Researcher: The target is a eukaryotic peptidyl-prolyl cis-trans isomerase: MTQQNTRYVVLETSAGSITIELYWNHAPRTCENFYQLAKRGYYNNVKFHRIIPDFMIQGGDPTGTGRGGTSIYGEKFPDEIHPQLKHTGAGIISMANSGPNTNGSQFFITLAPTPWLDGKHTIFGRVSAGMNVVKRLGLVPTDAADRPKDDIVILRTQAL

The starting design is a 65-residue minibinder: DENKPITVFEIYATLFRLRRLIRKGELDEELEKKFNKFFKIILKEAKKNPELKKEYEALYKKVME

Backbone model:
């Protein structure tokens, strides 16, 4: 169901499409960043470089190394933590970081509840369509460093 | 950048990876040494944070059994 003023991003991946509903009211700065990066094609040809079964899938780094990516603000930006939003189940999209207030472009989608991340990562949306694709990505073969053996790539994105 | 404190995310990511490699029989001696080095660093950091220490010790025992 589409609500008035609700915005979405579609990640068209090599394994299928994933539609993200954005929590703009709770995380407006983070949603603006993700939405604009998607709109500009920043995530085009970007891999899910880290997949950990039963935990999460991670992407959004144009370098593919896990150490890259920037925001539309040109720098790392603050967390938007809300007590009403918790990592309660699969299909939650949240910002990867390297400690407090270090958000860039990298994100992860949960494969299961991850309550140990509550209060430490900005939750900014959920998978509204394509959860079957997310689940399938969580089962791909990976190497000892959690990198998919066959690349999983965001081919293009749509900002809706 | 690279010498910053280890986050809870990375602790759990490492423990999930270790568990998976043990279950698949894919943990070799080189990887085991890297995990042991990582856990020594975690224990040193955990002395500064009692909640982290409790969580780490319980989970480490489960993974290494």
């Amino acid at each position: 169901m589409t609500q008035q003023n609700t915005r979405y991003v579609v990640l068209e991946t090599s394994a299928g499409s994933i539609t993200i509903e954005l929590y703009w009211n709770h995380a407006p700065r983070t949603c603006e960043n993700f939405y604009q990066l998607a709109k500009r094609g920043y995530y085009n040809n970007v891999k899910f470089h880290r997949i950990i079964p039963d935990f999460m899938i991670q992407g959004g780094d144009p370098t593919g190394t896990g150490r890259g990516g920037t925001s539309i603000y040109g720098e790392k930006f603050p967390d938007e933590i809300h007590p009403q939003l918790k990592h309660t189940g699969a299909g939650i999209i949240s910002m990867a970081n390297s400690g407090p207030n270090t958000n860039g472009s990298q994100f992860f989608i949960t494969l299961a509840p991850t309550p140990w991340l509550d209060g430490k990562h900005t939750i900014f949306g959920r998978v509204s369509a394509g959860m079957n694709v997310v689940k399938r990505l969580g089962l791909v073969p990976t190497d000892a460093a959690d990198r998919p053996k066959d690349d999983i790539v965001i081919l293009r994105t749509q900002a809706l | 950048d690279e010498n910053k404190p280890i986050t809870v995310f990375e602790i759990y990511a490492t423990l999930f990876r270790l568990r998976r490699l043990i279950r698949k029989g894919e943990l070799d001696e080189e990887l085991e040494k890297k995990f042991n080095k990582f856990f020594k660093i975690i224990l040193k950091e955990a002395k500064k944070n009692p909640e982290l220490k409790k969580e780490y010790e319980a989970l480490y025992k489960k993974v290494m059994e």

What does the site look like?

Modeller: The binder's first helix lies across a hydrophobic pocket. Its Phe9 sits among the target's Phe55, Met56, Phe108, Leu117 and His121, with binder Val8, Tyr12 and Phe16 against target Trp116. Nearby, binder Glu10 pairs with target Arg50, and binder Arg17 and Arg20 with target Asp146. All structures and binding outcomes here are computed predictions, not measurements.

Researcher: Each step edits the best design so far, the parent. What does F9W+R17G do?

Modeller: It is predicted to be very harmful. The binder can no longer be placed reliably, so there are no new contacts to read. Tryptophan may overfill the pocket, while glycine cannot pair with target Asp146 and may weaken the helix. Either edit could be responsible.

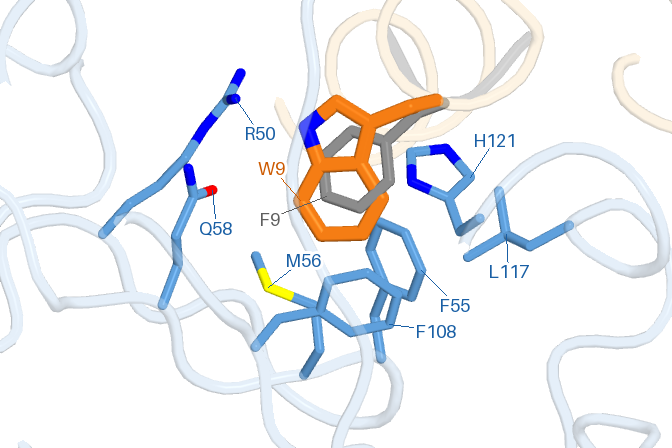
F9W near target Phe55, Met56 and Phe108, with the old side chain gray, the new one orange and target residues blue. The close-ups each come from a single predicted structure, whose polar contacts are dashed; the text follows the consensus of the predictions, so the two can differ.

Researcher: And L43E?

Modeller: This is predicted to boost binding and becomes the parent. Position 43, in the binder's second helix, has no lasting target contact before or after. However, the third helix now engages, its Glu55 pairing with target Lys120 and its Leu59 and Lys62 meeting target Trp116, which binder Phe16 leaves. The edit may act indirectly, by changing how the helices settle.

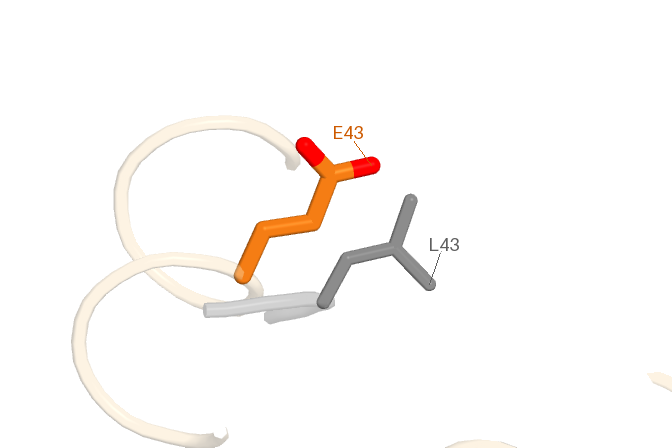
L43E, with no target residue near enough to draw.

Researcher: What about Y12L+I42L?

Modeller: The pair is predicted to be helpful, and both edits are carried forward. Like the tyrosine, binder Leu12 touches target Phe55 and Trp116, but it also reaches Leu117. A smaller nonpolar side chain may fit this pocket rim better. Binder position 42 stays off the interface, though an indirect contribution remains possible.

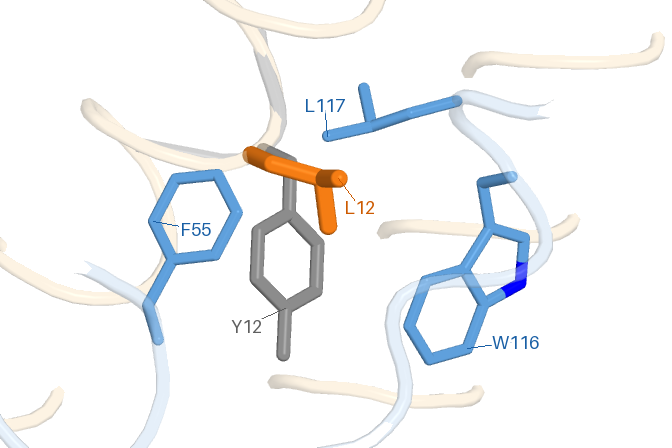
Y12L beside target Phe55, Trp116 and Leu117.

Researcher: How does F16H+E55Y fare?

Modeller: It is predicted to diminish binding sharply. Binder His16 keeps target Ile52 and Phe55 and adds Asp54, but brings a more polar ring to a largely hydrophobic patch. Binder Tyr55 rests against target Lys120 without the glutamate's salt bridge. Both changes could carry a cost.

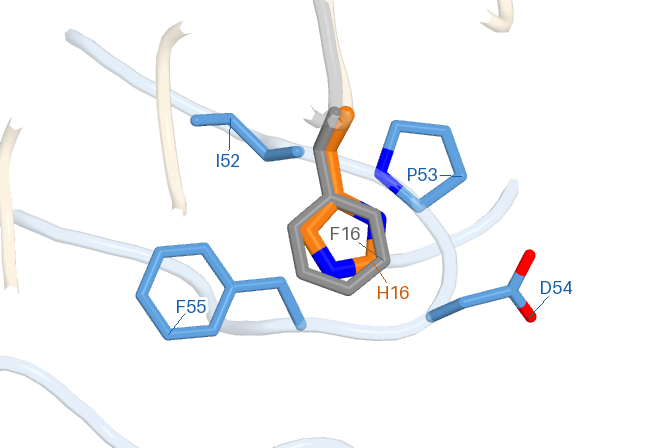
F16H beside target Ile52, Asp54 and Phe55.

Researcher: What happens with L12Q+R17Q?

Modeller: This step is predicted to be harmless, with no real gain, so the parent stays. Binder Gln12 retains target Phe55 and Trp116 but loses Leu117. Binder Gln17 trades the salt bridge with target Asp146 for a hydrogen bond to the backbone of target Ala144. It also removes a positive charge near target Arg50, so gains and losses may cancel.

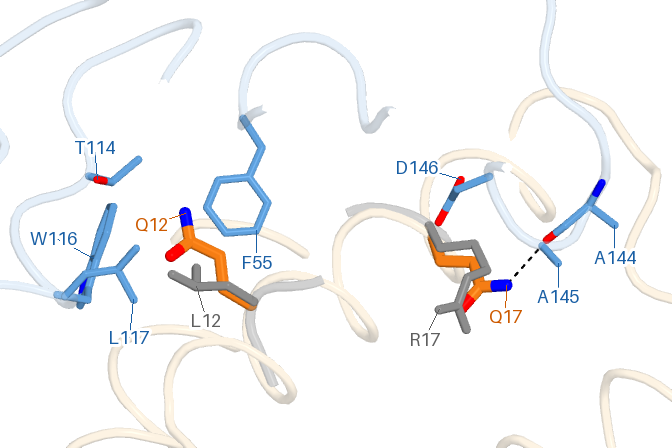
L12Q and R17Q with target Phe55, Trp116, Ala144 and Asp146.

Researcher: And E30K?

Modeller: The charge reversal is predicted to be neutral and is not kept. Neither side chain at this second-helix position holds a contact with the target, which fits the lack of effect.

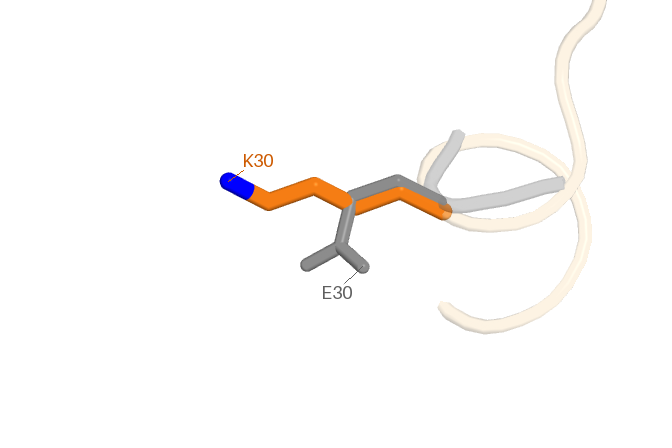
E30K, with no target residue within drawing range.

Researcher: What does F9Q+L12F do?

Modeller: Together they are predicted to be very harmful. Binder Gln9 hydrogen-bonds to target Arg50 but loses Met56 and Phe108 in the pocket, while binder Phe12 gives up target Leu117. A hydrogen bond probably cannot repay the loss of a buried aromatic ring, though this step does not separate the edits.

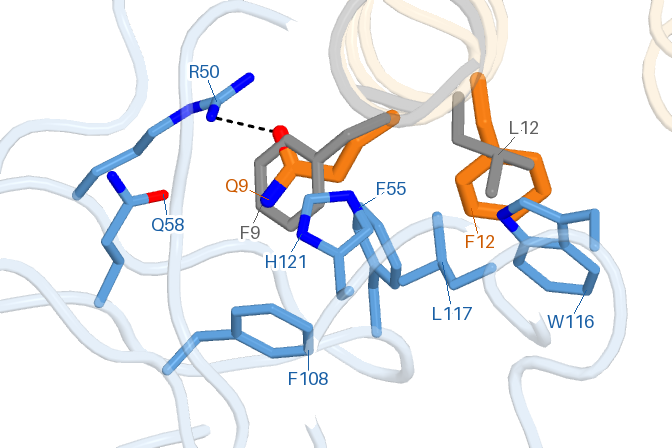
F9Q and L12F among target Arg50, Phe55, Phe108 and Trp116.

Researcher: How about F9Y+E10W?

Modeller: That is predicted to diminish binding greatly, and no dependable bound arrangement emerges. Tyrosine adds a hydroxyl to the ring that occupied the hydrophobic pocket, and tryptophan removes the charge that paired binder Glu10 with target Arg50. Either might unsettle the interface.

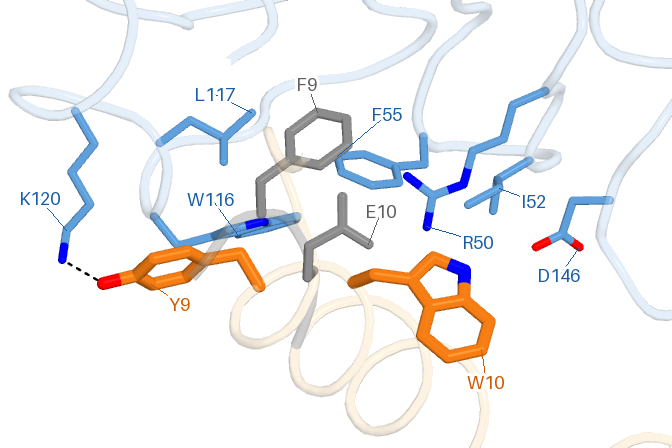
F9Y and E10W with target Arg50, Phe55 and Trp116.

Researcher: And R17Y?

Modeller: This single edit is predicted to be strongly harmful. Binder Tyr17 leans on target Ala144 instead of pairing with Asp146, and binder Leu31 loses its own contact with that alanine. Glutamine also gave up the salt bridge, yet was tolerated alongside L12Q, so the likelier problem is a bulky ring crowding this target loop.

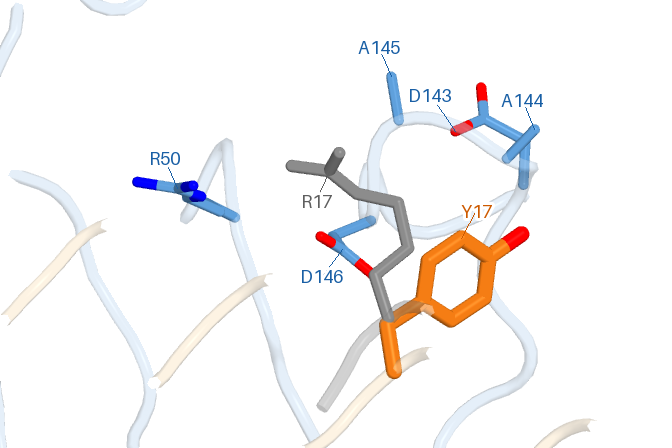
R17Y near target Arg50, Ala144 and Asp146.

Researcher: What comes of L12F+L42M?

Modeller: It is predicted to diminish binding. Binder Phe12 touches only target Trp116, whereas leucine also reached Phe55 and Leu117, suggesting that the larger ring fits the rim poorly. Binder Met42 remains outside the interface, and its share is unknown.

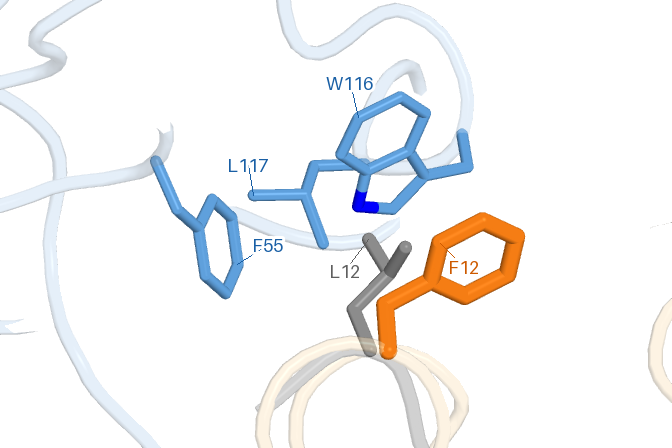
L12F beside target Phe55, Trp116 and Leu117.

Researcher: What about F16V+L31M?

Modeller: The combination is predicted to be harmful. Binder Val16 keeps target Ile52 but falls short of Phe55, and binder Met31 lets go of target Ala144. The salt bridge from binder Arg20 to target Asp146 also disappears. This end of the interface appears to loosen, through either edit or both.

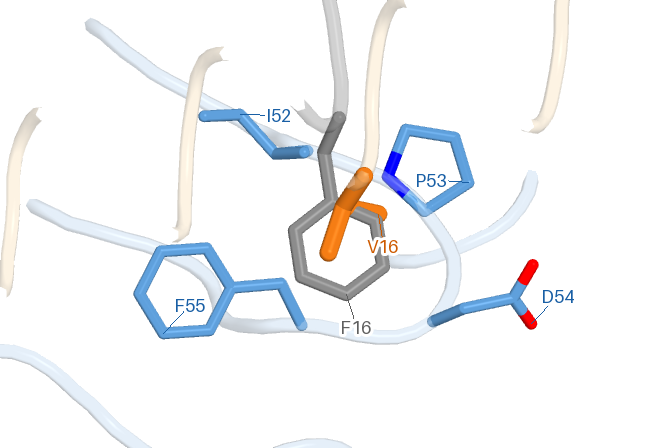
F16V near target Ile52 and Phe55.

Researcher: How does F9V+E55F do?

Modeller: It is predicted to diminish binding severely. Binder Val9 still meets target Phe55, Leu117 and His121, but not Met56 or Phe108, so it seems too short to fill the pocket. On the binder's third helix, the new phenylalanine only grazes target Trp116, and the salt bridge to target Lys120 is gone.

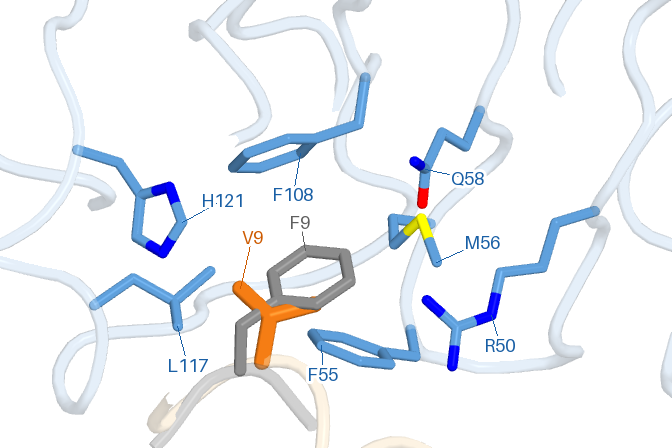
F9V with target Phe55, Met56, Phe108, Leu117 and His121.

Researcher: And F9Y alone?

Modeller: It is predicted to be very harmful, again leaving the binder's placement uncertain. So tyrosine does this even without E10W. Its only addition is a hydroxyl, which suggests that the pocket around binder Phe9 lacks either the room or a hydrogen-bond partner for it.

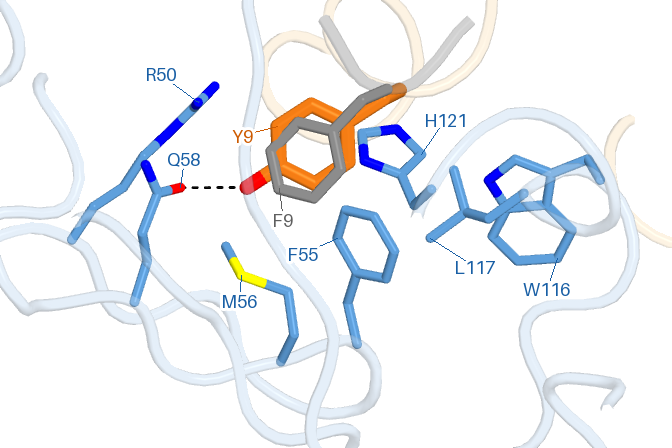
F9Y near target Phe55, Met56 and His121.

Researcher: What does P5Y+L59F give?

Modeller: This step is predicted to be harmful. Binder Pro5, in the loop before the first helix, brushes target Ser98, while tyrosine finds no stable partner. Binder position 59 lies against target Trp116 with either side chain. These small contact changes do not explain the result.

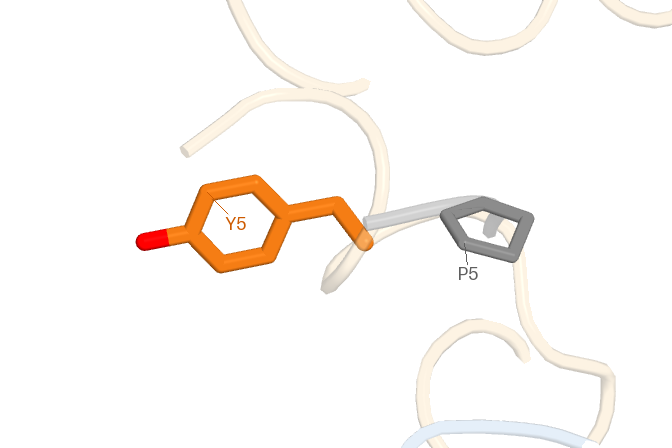
P5Y, with the old binder laid onto the new pose and no target residue near enough to draw.

Researcher: What about L12A+E30K?

Modeller: The pair is predicted to boost binding and becomes the parent. Binder Ala12 keeps target Phe55 and Trp116 while losing Leu117, and binder Phe16 gains target Asp54 and Trp116. Binder Lys30 has no persistent target contact, and E30K alone was neutral on the same parent, which points to L12A. The small methyl group may let the helix settle closer.

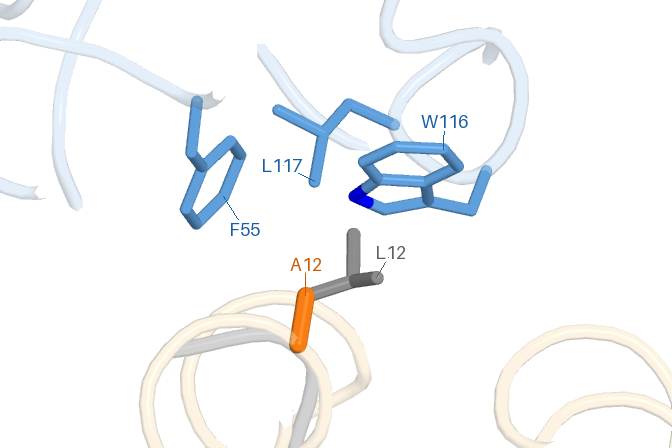
L12A beside target Phe55, Trp116 and Leu117.

Researcher: And F16L+R17Q?

Modeller: These are predicted to diminish binding. Binder Leu16 holds target Ile52 and Phe55 but misses Asp54 and Trp116, and binder Gln17 exchanges target Asp146 for the backbone of Ala144. The binder also loses Arg19's salt bridge to target Asp54 and Arg20's hydrogen bond to target Thr142. Since R17Q was tolerated in another setting, the missing ring is the likelier cause, though it is not isolated.

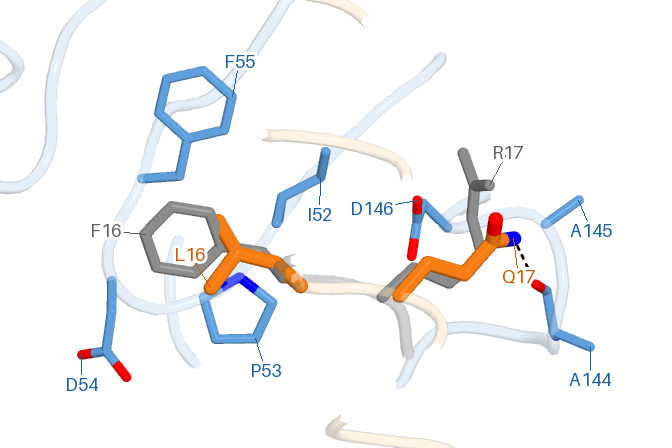
F16L and R17Q with target Ile52, Phe55, Ala144 and Asp146.

Researcher: How does F9D+L31A fare?

Modeller: It is predicted to be highly harmful. Binder Asp9 forms a salt bridge with target Arg50 in place of the pocket contacts, as might be expected of a charge that is costly to bury. Binder positions 31 and 21 both lose target Ala144, and binder Arg20 loses its hydrogen bond to the backbone of target Asp143.

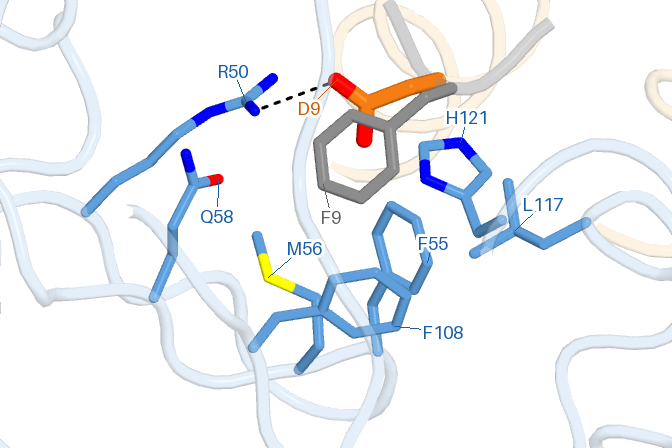
F9D with target Arg50, Phe55, Met56 and Phe108.

Researcher: Which design is best overall?

Modeller: The one carrying L12A+E30K on top of the earlier gains, or Y12A+E30K+I42L+L43E relative to the start. Together these edits are predicted to boost binding greatly, and the interface is modelled with confidence.

Its sequence is: DENKPITVFEIAATLFRLRRLIRKGELDEKLEKKFNKFFKILEKEAKKNPELKKEYEALYKKVME

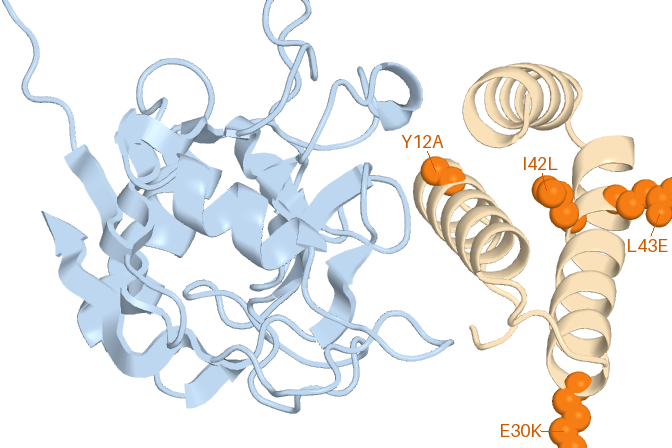
The final complex, with the target pale blue, the binder pale orange and side chains that differ from the start as orange spheres.

Researcher: So what does this target want from a binder?

Modeller: Above all, the predictions favor phenylalanine at binder position 9, filling the pocket as far as target Met56 and Phe108. Every design replacing it fares far worse, although only tyrosine is tried alone. Along the same helix, they favor a small residue such as alanine at 12 and phenylalanine at 16, spanning target Ile52, Phe55 and Trp116.

Around that core, the favored design matches charges: binder Glu10 with target Arg50, binder Arg17 and Arg20 with target Asp146, binder Arg19 with target Asp54, and binder Glu55 with target Lys120. The binder's Leu21 and Leu31 cover target Ala144, while its Val8, Leu59 and Lys62 flank target Trp116. Glutamate at binder position 43 is favored too, apparently by helping the third helix engage.

On the binder, the predictions argue against tyrosine at 9 or 17 and, less firmly because the edits come in pairs, against aromatic rings at 12 or 55 and smaller or more polar side chains at 16.